# Reading the interface between a minibinder and a Cro/Cl family regulator

The target is a Cro/Cl family transcriptional regulator from the Sinorhizobium/Ensifer group.

Target sequence: MPTNETKNDLKSIDREIGARIRSIREVLGVSQQLLANDVGVSFQQIQKYEKGINRLSAAMLVRVCQSLQVSPMEILGAYFSHSRPSGERVDWLQEKLLTAERKLAGVRRALRDE

Starting minibinder sequence: FPTALDSFRRAERYAREVGLSDEEQERLRRVAVQSLIRAVREGESSHDALERLVRELRRRHPPRRAKQLSKIALILMRSARLTVEEAEQ

The two are predicted to dock like this:
Amino acid sequence: MPTNETKNDLKSIDREIGARIRSIREVLGVSQQLLANDVGVSFQQIQKYEKGINRLSAAMLVRVCQSLQVSPMEILGAYFSHSRPSGERVDWLQEKLLTAERKLAGVRRALRDE
Amino acid sequence: FPTALDSFRRAERYAREVGLSDEEQERLRRVAVQSLIRAVREGESSHDALERLVRELRRRHPPRRAKQLSKIALILMRSARLTVEEAEQ
Repeated sequence: MPTNETKNDLKSIDREIGARIRSIREVLGVSQQLLANDVGVSFQQIQKYEKGINRLSAAMLVRVCQSLQVSPMEILGAYFSHSRPSGERVDWLQEKLLTAERKLAGVRRALRDE
Repeated sequence: FPTALDSFRRAERYAREVGLSDEEQERLRRVAVQSLIRAVREGESSHDALERLVRELRRRHPPRRAKQLSKIALILMRSARLTVEEAEQ
């Protein structure tokens, strides 16, 4: 049976989750105060979550992701996606991403030409 | 959660608000999508793709501009991922 080693791994995961939340929040230009207001906690609590000092509950992660309008998998994906996808899957994803890029380019050109 | 189109419109609106030229927007879109493609090829998470791109933008631009570009890039990456997810339905 596993023993106490998982407790240390959980603290590392808490710090990593907090760091990813901070990274995404900063990229989106959302202040710690604004995020705190949106999810209903103090400014200091957001700081502690982001540093991994306070453990983030699953419910709070949901609220944070809703506030930042990101999928929880952008924060948790490293723990659940694991193997490299097959060559066929890679080719399919690449084609779809390039198609998305072309669609976005086309929409912007249409808006400009108004 | 917003659709792919909603996310794209949000990115486009913000890019106009901060004064990106058409060339800058096109270049940023390509770089954002290429970062996702690289992550797919290398088996990395989308968060790793974002972190890598943010570091590049911080190195190449003044801090205020790098923040603006990074926000646009994140939203564009989300729009591209949602486009792929919607296509699987």

All structures and binding effects described here are computed predictions, not laboratory measurements.

## The surfaces around target Val90 and Val27

What does R41L, in the binder's second helix, do? It is predicted to impair binding. Binder Arg41 only grazes target Val90, and the leucine mutant cannot be placed reliably on the target. So faint a contact does not explain the result. The starting design remains the template, the best design so far and the one on which the next mutant is built.

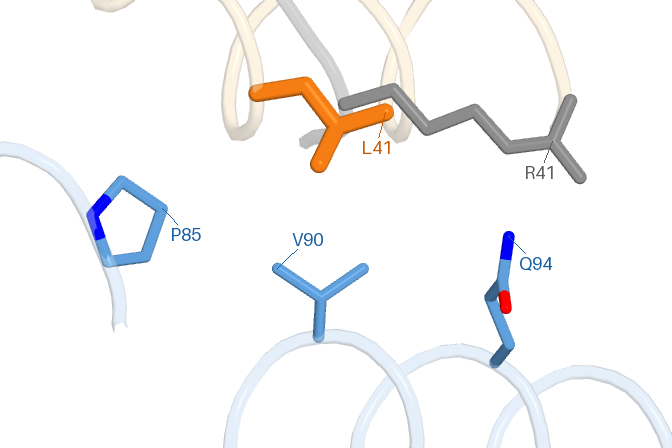
R41L near target Pro85, Val90 and Gln94, with the old side chain in gray, the new one in orange and target residues in blue. These views use one predicted model apiece and draw its polar contacts as dashes; the discussion ignores those that don't recur across predictions.

How does L74V fare in the binder's fourth helix? This mutation is computed to be unfavorable. Binder Leu74 rests against the hydrophobic side chains of target Val27 and Leu28. The shorter valine may reach them less well, although the mutant yields no dependable complex in which to check.

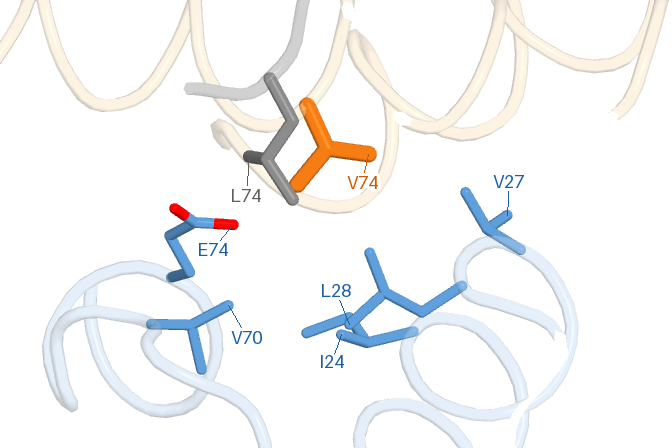
L74V beside target Ile24, Val27, Leu28, Val70 and Glu74.

What about L50Y, in the third helix? The prediction is that it impairs binding. Binder Leu50 lightly brushes target Ile24 and Val27. A bulky tyrosine with a polar hydroxyl might be hard to accommodate there, but the mutant's placement is too uncertain to show it.

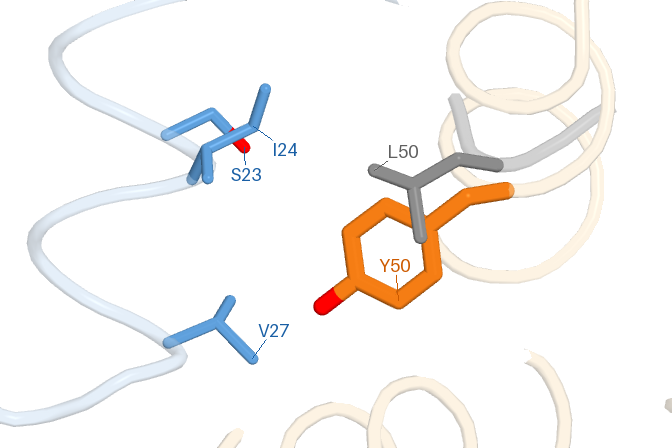
L50Y with target Ser23, Ile24 and Val27.

What follows from L74M? It is computed to be unfavorable, so the starting design is still the template. A flexible, unbranched chain replaces the leucine that lies against target Val27 and Leu28. No trustworthy arrangement of the two proteins emerges, which leaves a poorer match in shape as only a possibility.

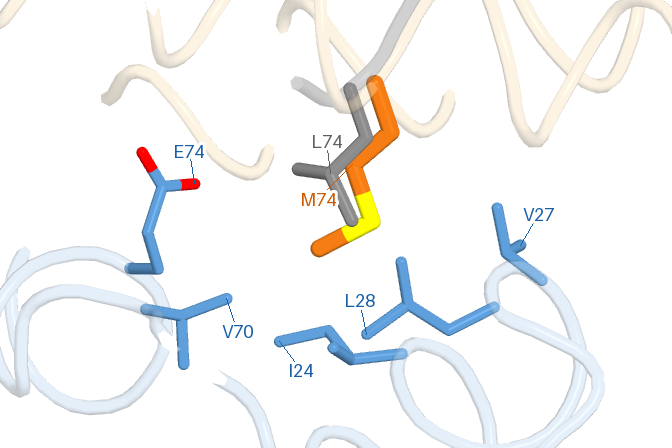
L74M among target Ile24, Val27, Leu28, Val70 and Glu74.

## The target's Gln69 loop and C-terminal helix

What happens when D22E in the second helix is combined with R78Q in the fourth? The pair is predicted to improve binding greatly, and this mutant becomes the template. Binder Asp22 forms a salt bridge with target Arg112, whereas the longer Glu22 reaches Arg108 as well. Binder Gln78 keeps the arginine's hydrogen bond to the backbone of target Gln69 and its contact with Val70, gives up packing against Gln69, and adds a bond to the backbone of Ser71.

Elsewhere, binder Pro2 meets target Gln69, binder Arg10 bonds to the backbone of target Leu68 and Gln69, and binder Arg81 stops leaning on target Glu74. Glutamine can both donate and accept hydrogen bonds, which plausibly suits an exposed loop backbone, but this mutant alone cannot assign credit to either mutation.

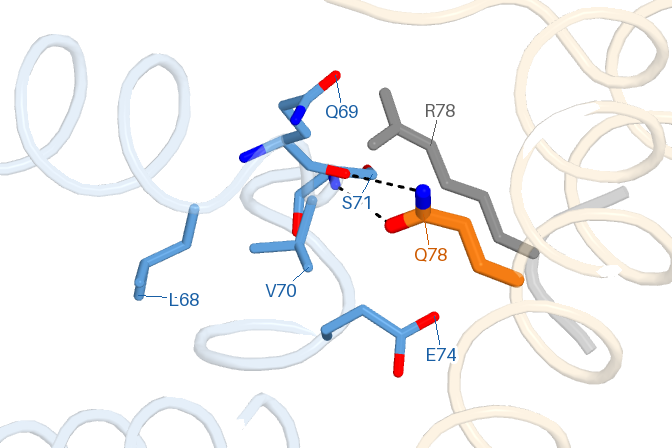
R78Q with target Leu68, Gln69, Val70, Ser71 and Glu74.

How does the new template respond to P2A with V40M? Together they are computed to be unfavorable. In the binder's N-terminal loop, Ala2 loses the proline's contact with target Gln69. In the second helix, Val40 touches target Val90 and Leu93, while Met40 keeps only Leu93. Binder Arg41 picks up target Val90 and a hydrogen bond to Gln94, apparently too little to compensate. Either mutation could be responsible.

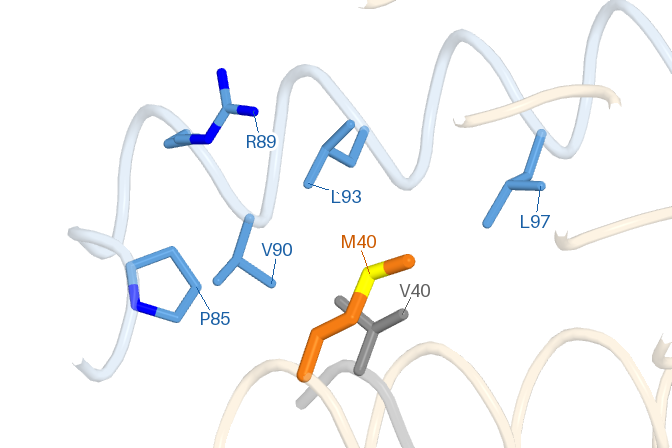
V40M near target Pro85, Arg89, Val90, Leu93 and Leu97.

## The hydrophobic patch at target Ile24, Val27 and Leu28

What does L74M do with D22E and R78Q in place? Here too it is predicted to impair binding. Methionine meets target Ile24, Val27 and Leu28 just as leucine does, and binder Arg41 gains a contact with target Val90. The contacts do not explain the decline, though holding a more flexible side chain still may carry a cost.

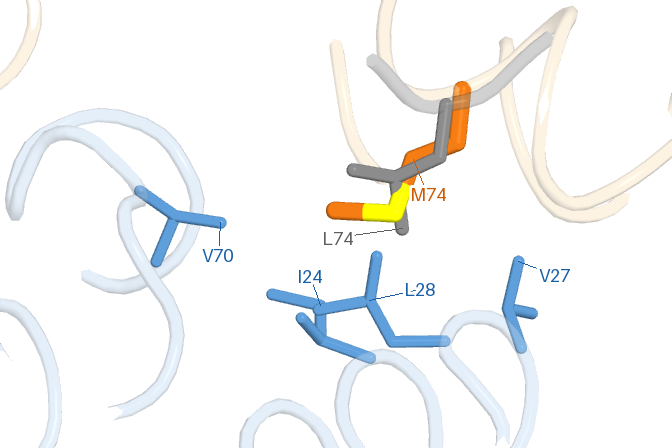
L74M against target Ile24, Val27, Leu28 and Val70.

And L50V? This mutation is computed to be unfavorable. The light touch of binder Leu50 on target Ile24 disappears, and binder Leu74 loses target Leu28, although binder Arg41 gains target Val90. Since both tyrosine and valine fare worse, leucine may have the size and shape to support the neighboring interface.

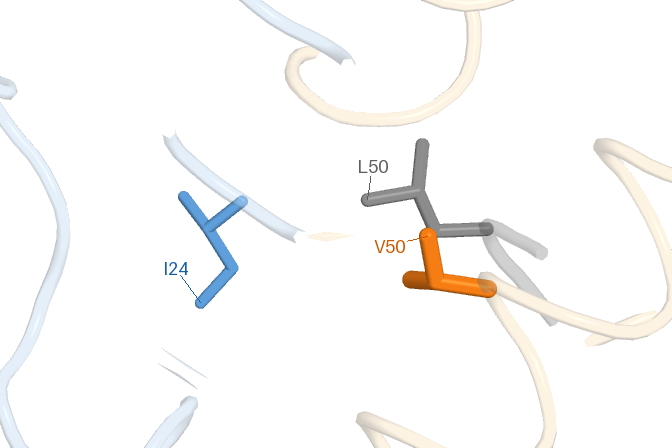
L50V next to target Ile24.

How does L74V behave on this template? As before, it is predicted to impair binding. Binder Val74 retains target Val27 and Leu28 but no longer reaches Ile24, which leucine does. Less coverage of this hydrophobic patch is a likely reason, and valine is also generally less comfortable in a helix.

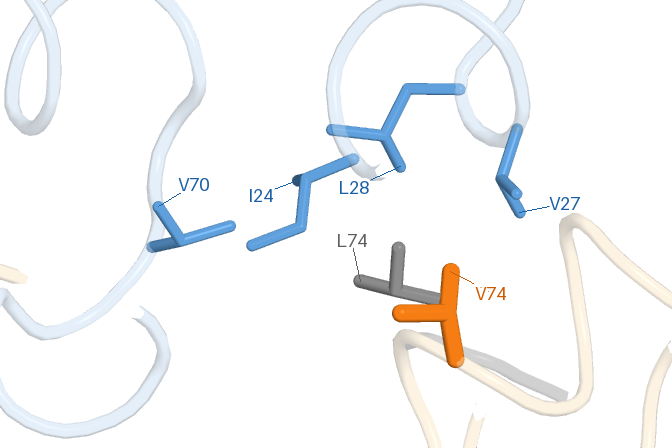
L74V with target Ile24, Val27, Leu28 and Val70.

## The target helix from Ala100 to Arg112

What is the effect of Q25Y in the binder's second helix? It is computed to be unfavorable. Binder Gln25 makes only marginal contact with target Arg108, and tyrosine settles against that arginine. Meanwhile binder Ile75 loses target Leu28, so the local gain may come at the expense of fit elsewhere.

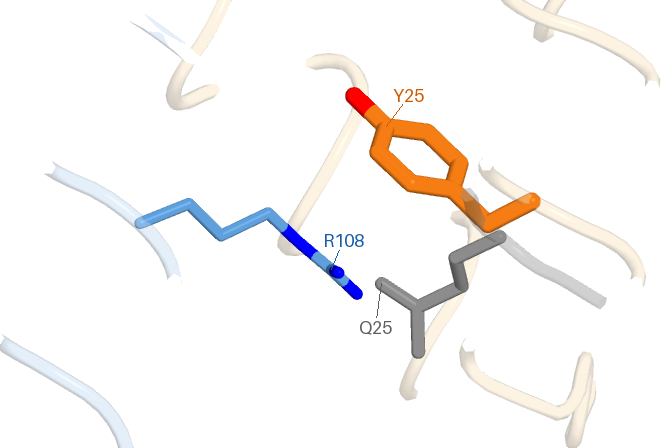
Q25Y alongside target Arg108.

What does T83I do in the fourth helix? It is predicted to improve binding and is carried into the template. Binder Thr83 contacts target Ala100, and isoleucine extends that contact to Leu104. Binder Ser79 also meets target Leu104, while binder Arg41 gains a hydrogen bond to target Gln94. Exchanging a hydroxyl for a larger hydrocarbon group probably suits this nonpolar face of the target helix.

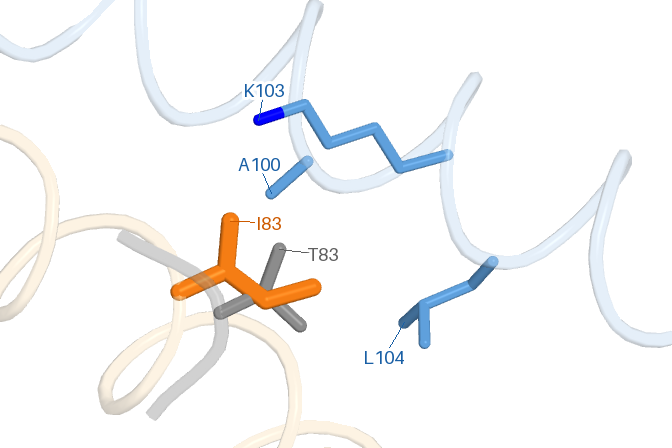
T83I facing target Ala100, Lys103 and Leu104.

Does E22D, which restores the starting residue, make a difference? Predicted binding is essentially unchanged, and the template keeps Glu22. Binder Asp22 now forms salt bridges with target Arg108 and Arg112, as glutamate does, with its packing shifted from Arg112 to Arg108. Binder Gln25 and Glu26 also engage target Arg108. Either acid seems to serve, which hints that R78Q matters more in the earlier pair, although the template has changed since.

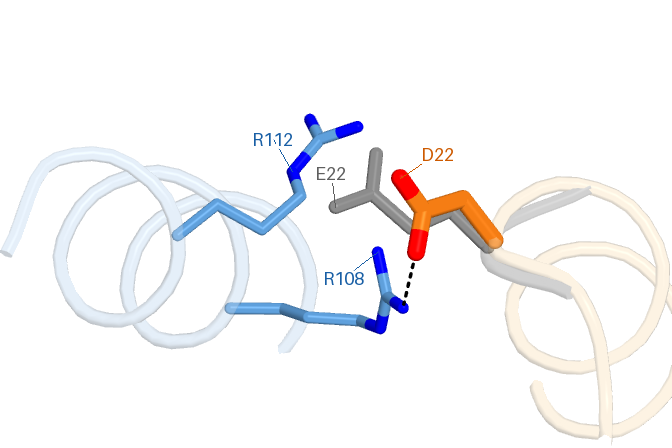
E22D with target Arg108 and Arg112.

What comes of pairing E12K in the first helix with A80H in the fourth? The combination is computed to be unfavorable. Binder Glu12 forms a salt bridge with target Arg108, which Lys12 exchanges for a contact with target Leu111. Binder Ala80 only skims target Leu97, Ala100 and Leu104, whereas histidine presses against Ala100, Glu101 and Leu104.

Around them, binder Arg29 and Ser79 lose target Leu104, and binder Val33 loses target Leu97. Binder Arg41 gains packing with target Gln94, but binder Arg29 comes close to the like charge of target Arg108. The charge reversal may be costly, or histidine may wedge the helices apart, and the two effects cannot be separated.

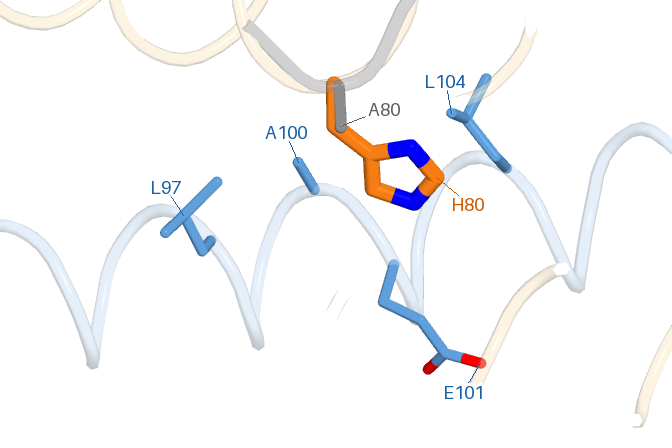
A80H among target Leu97, Ala100, Glu101 and Leu104.

## The binder's first two helices and the loop that follows

How do L5F and R10F, both in the first helix, affect the design? They are computed to be about neutral together, and neither is kept. Binder Phe5 makes fuller contact with target Val107 than leucine does. Binder Phe10 has no lasting partner, giving up the arginine's hydrogen bonds to the backbone of target Leu68 and Gln69. Binder Phe1 also loses target Cys65 and Gln66, and binder Ile75 loses target Leu28. The gain may offset these losses, or the lost contacts may contribute little.

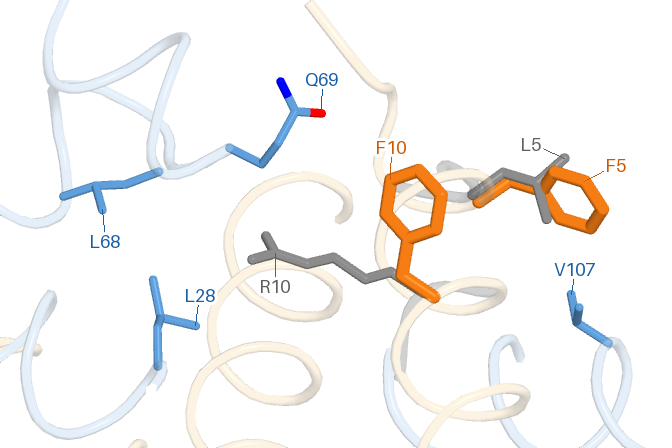
R10F and L5F with target Leu28, Leu68, Gln69 and Val107.

What about L36V in the second helix, with S45M in the loop after it? This pair is predicted to impair binding severely. Both positions keep their partners, target Leu97 for binder residue 36 and target Ala78 for residue 45, so the local contacts do not explain the size of the drop.

Farther away, binder Arg29 loses packing with target Glu101 and Ala105, and binder Ile37 loses target Leu98. Binder Arg41 gains target Val90, and binder Lys71 bonds to the backbone of target Leu28. The second helix may be seated differently, but neither mutation can be singled out.

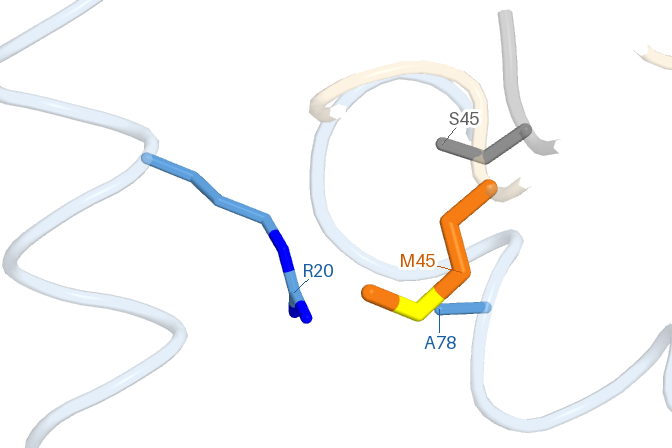
S45M near target Arg20 and Ala78.

How does I37E fare in the second helix? It is computed to be unfavorable. Binder Ile37 lies across target Gln94, Leu97 and Leu98, and glutamate lets go of Leu98. The hydrogen bond from binder Arg41 to target Gln94 also disappears, as does the contact of binder Phe1 with target Gln66. A carboxylate is costly to remove from water, and probably gets little in return beside these leucines.

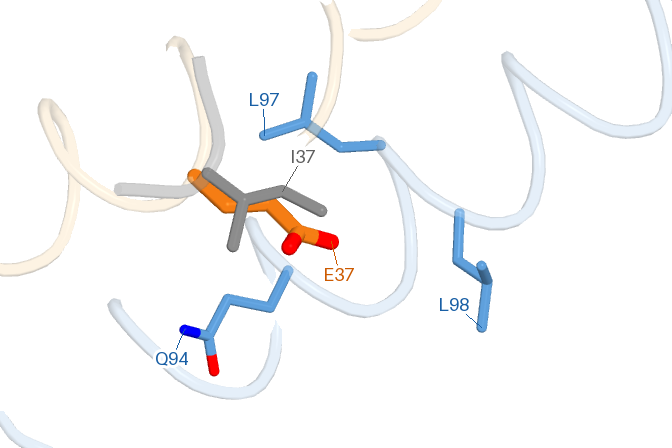
I37E against target Gln94, Leu97 and Leu98.

## Along the binder's fourth helix

What happens with L74F? It is predicted to improve binding, and the mutant becomes the template. Binder Phe74 keeps the leucine's contacts with target Ile24, Val27 and Leu28 and also reaches Val70 and Glu74. The gain comes even though binder Ser45 loses target Ala78 and binder Gln78 loses its bond to the backbone of target Gln69. A broad, rigid ring seems to span this surface in a way that short valine and flexible methionine do not.

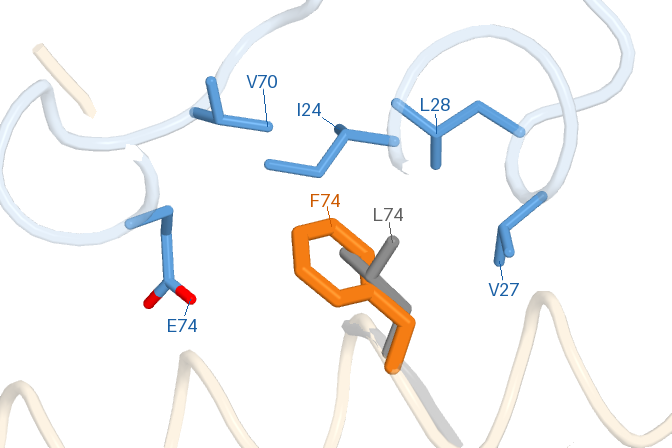
L74F among target Ile24, Val27, Leu28, Val70 and Glu74.

What does E88W do near the binder's C-terminus? It is computed to be unfavorable and is not kept. Binder Glu88 forms a salt bridge with target Arg89 and rests against Trp92, while tryptophan finds no consistent partner. The likely cost is a charge pair lost with nothing to replace it.

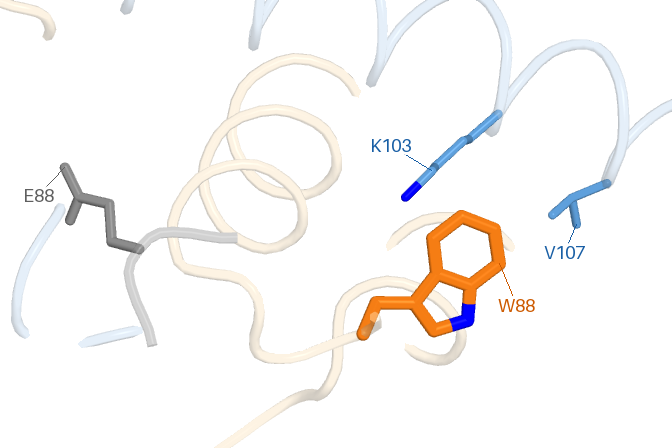
E88W, with the old binder superimposed on the new pose and target Lys103 and Val107 drawn.

## The whole interface

Which design comes out best? It carries D22E, L74F, R78Q and T83I, and is predicted to bind far better than the starting design, with a confidently modelled interface.

Final minibinder sequence: FPTALDSFRRAERYAREVGLSEEEQERLRRVAVQSLIRAVREGESSHDALERLVRELRRRHPPRRAKQLSKIAFILMQSARLIVEEAEQ

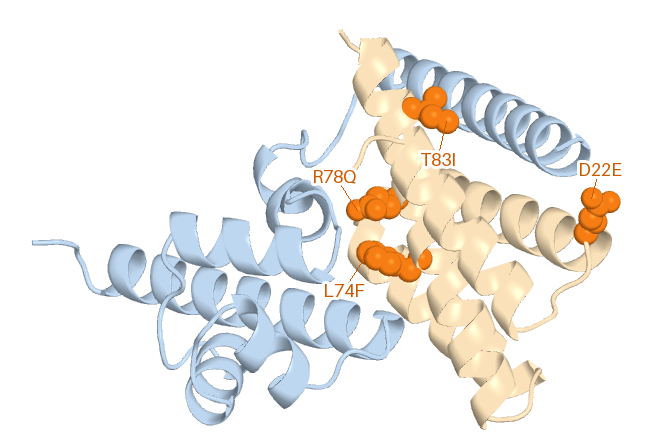
The whole final complex, with the target in pale blue, the binder in pale orange and the side chains that differ from the start as orange spheres.

What does this target want from a binder? The predictions favor hydrophobic coverage of two surfaces. On the patch formed by target Ile24, Val27, Leu28 and Val70, phenylalanine does best of the residues tried at binder position 74, with leucine preferred nearby at 50. Along the target helix from Val90 to Leu104, they favor isoleucine at binder positions 83 and 37. Binder Leu36, Val40 and the small Ala80 also seem worth keeping, although they are changed only in paired mutations.

Around these surfaces, the predictions favor matched polar groups: glutamine at binder position 78 for the backbone of the target loop at Ser71, either acid at 22 for target Arg108 and Arg112, and glutamate at 88 for target Arg89. They disfavor valine or methionine at binder position 74, tyrosine or valine at 50, glutamate at 37, leucine at 41, tyrosine at 25 and tryptophan at 88. Added bulk appears to pay where it extends coverage of a hydrophobic surface while keeping the side chain's existing partners.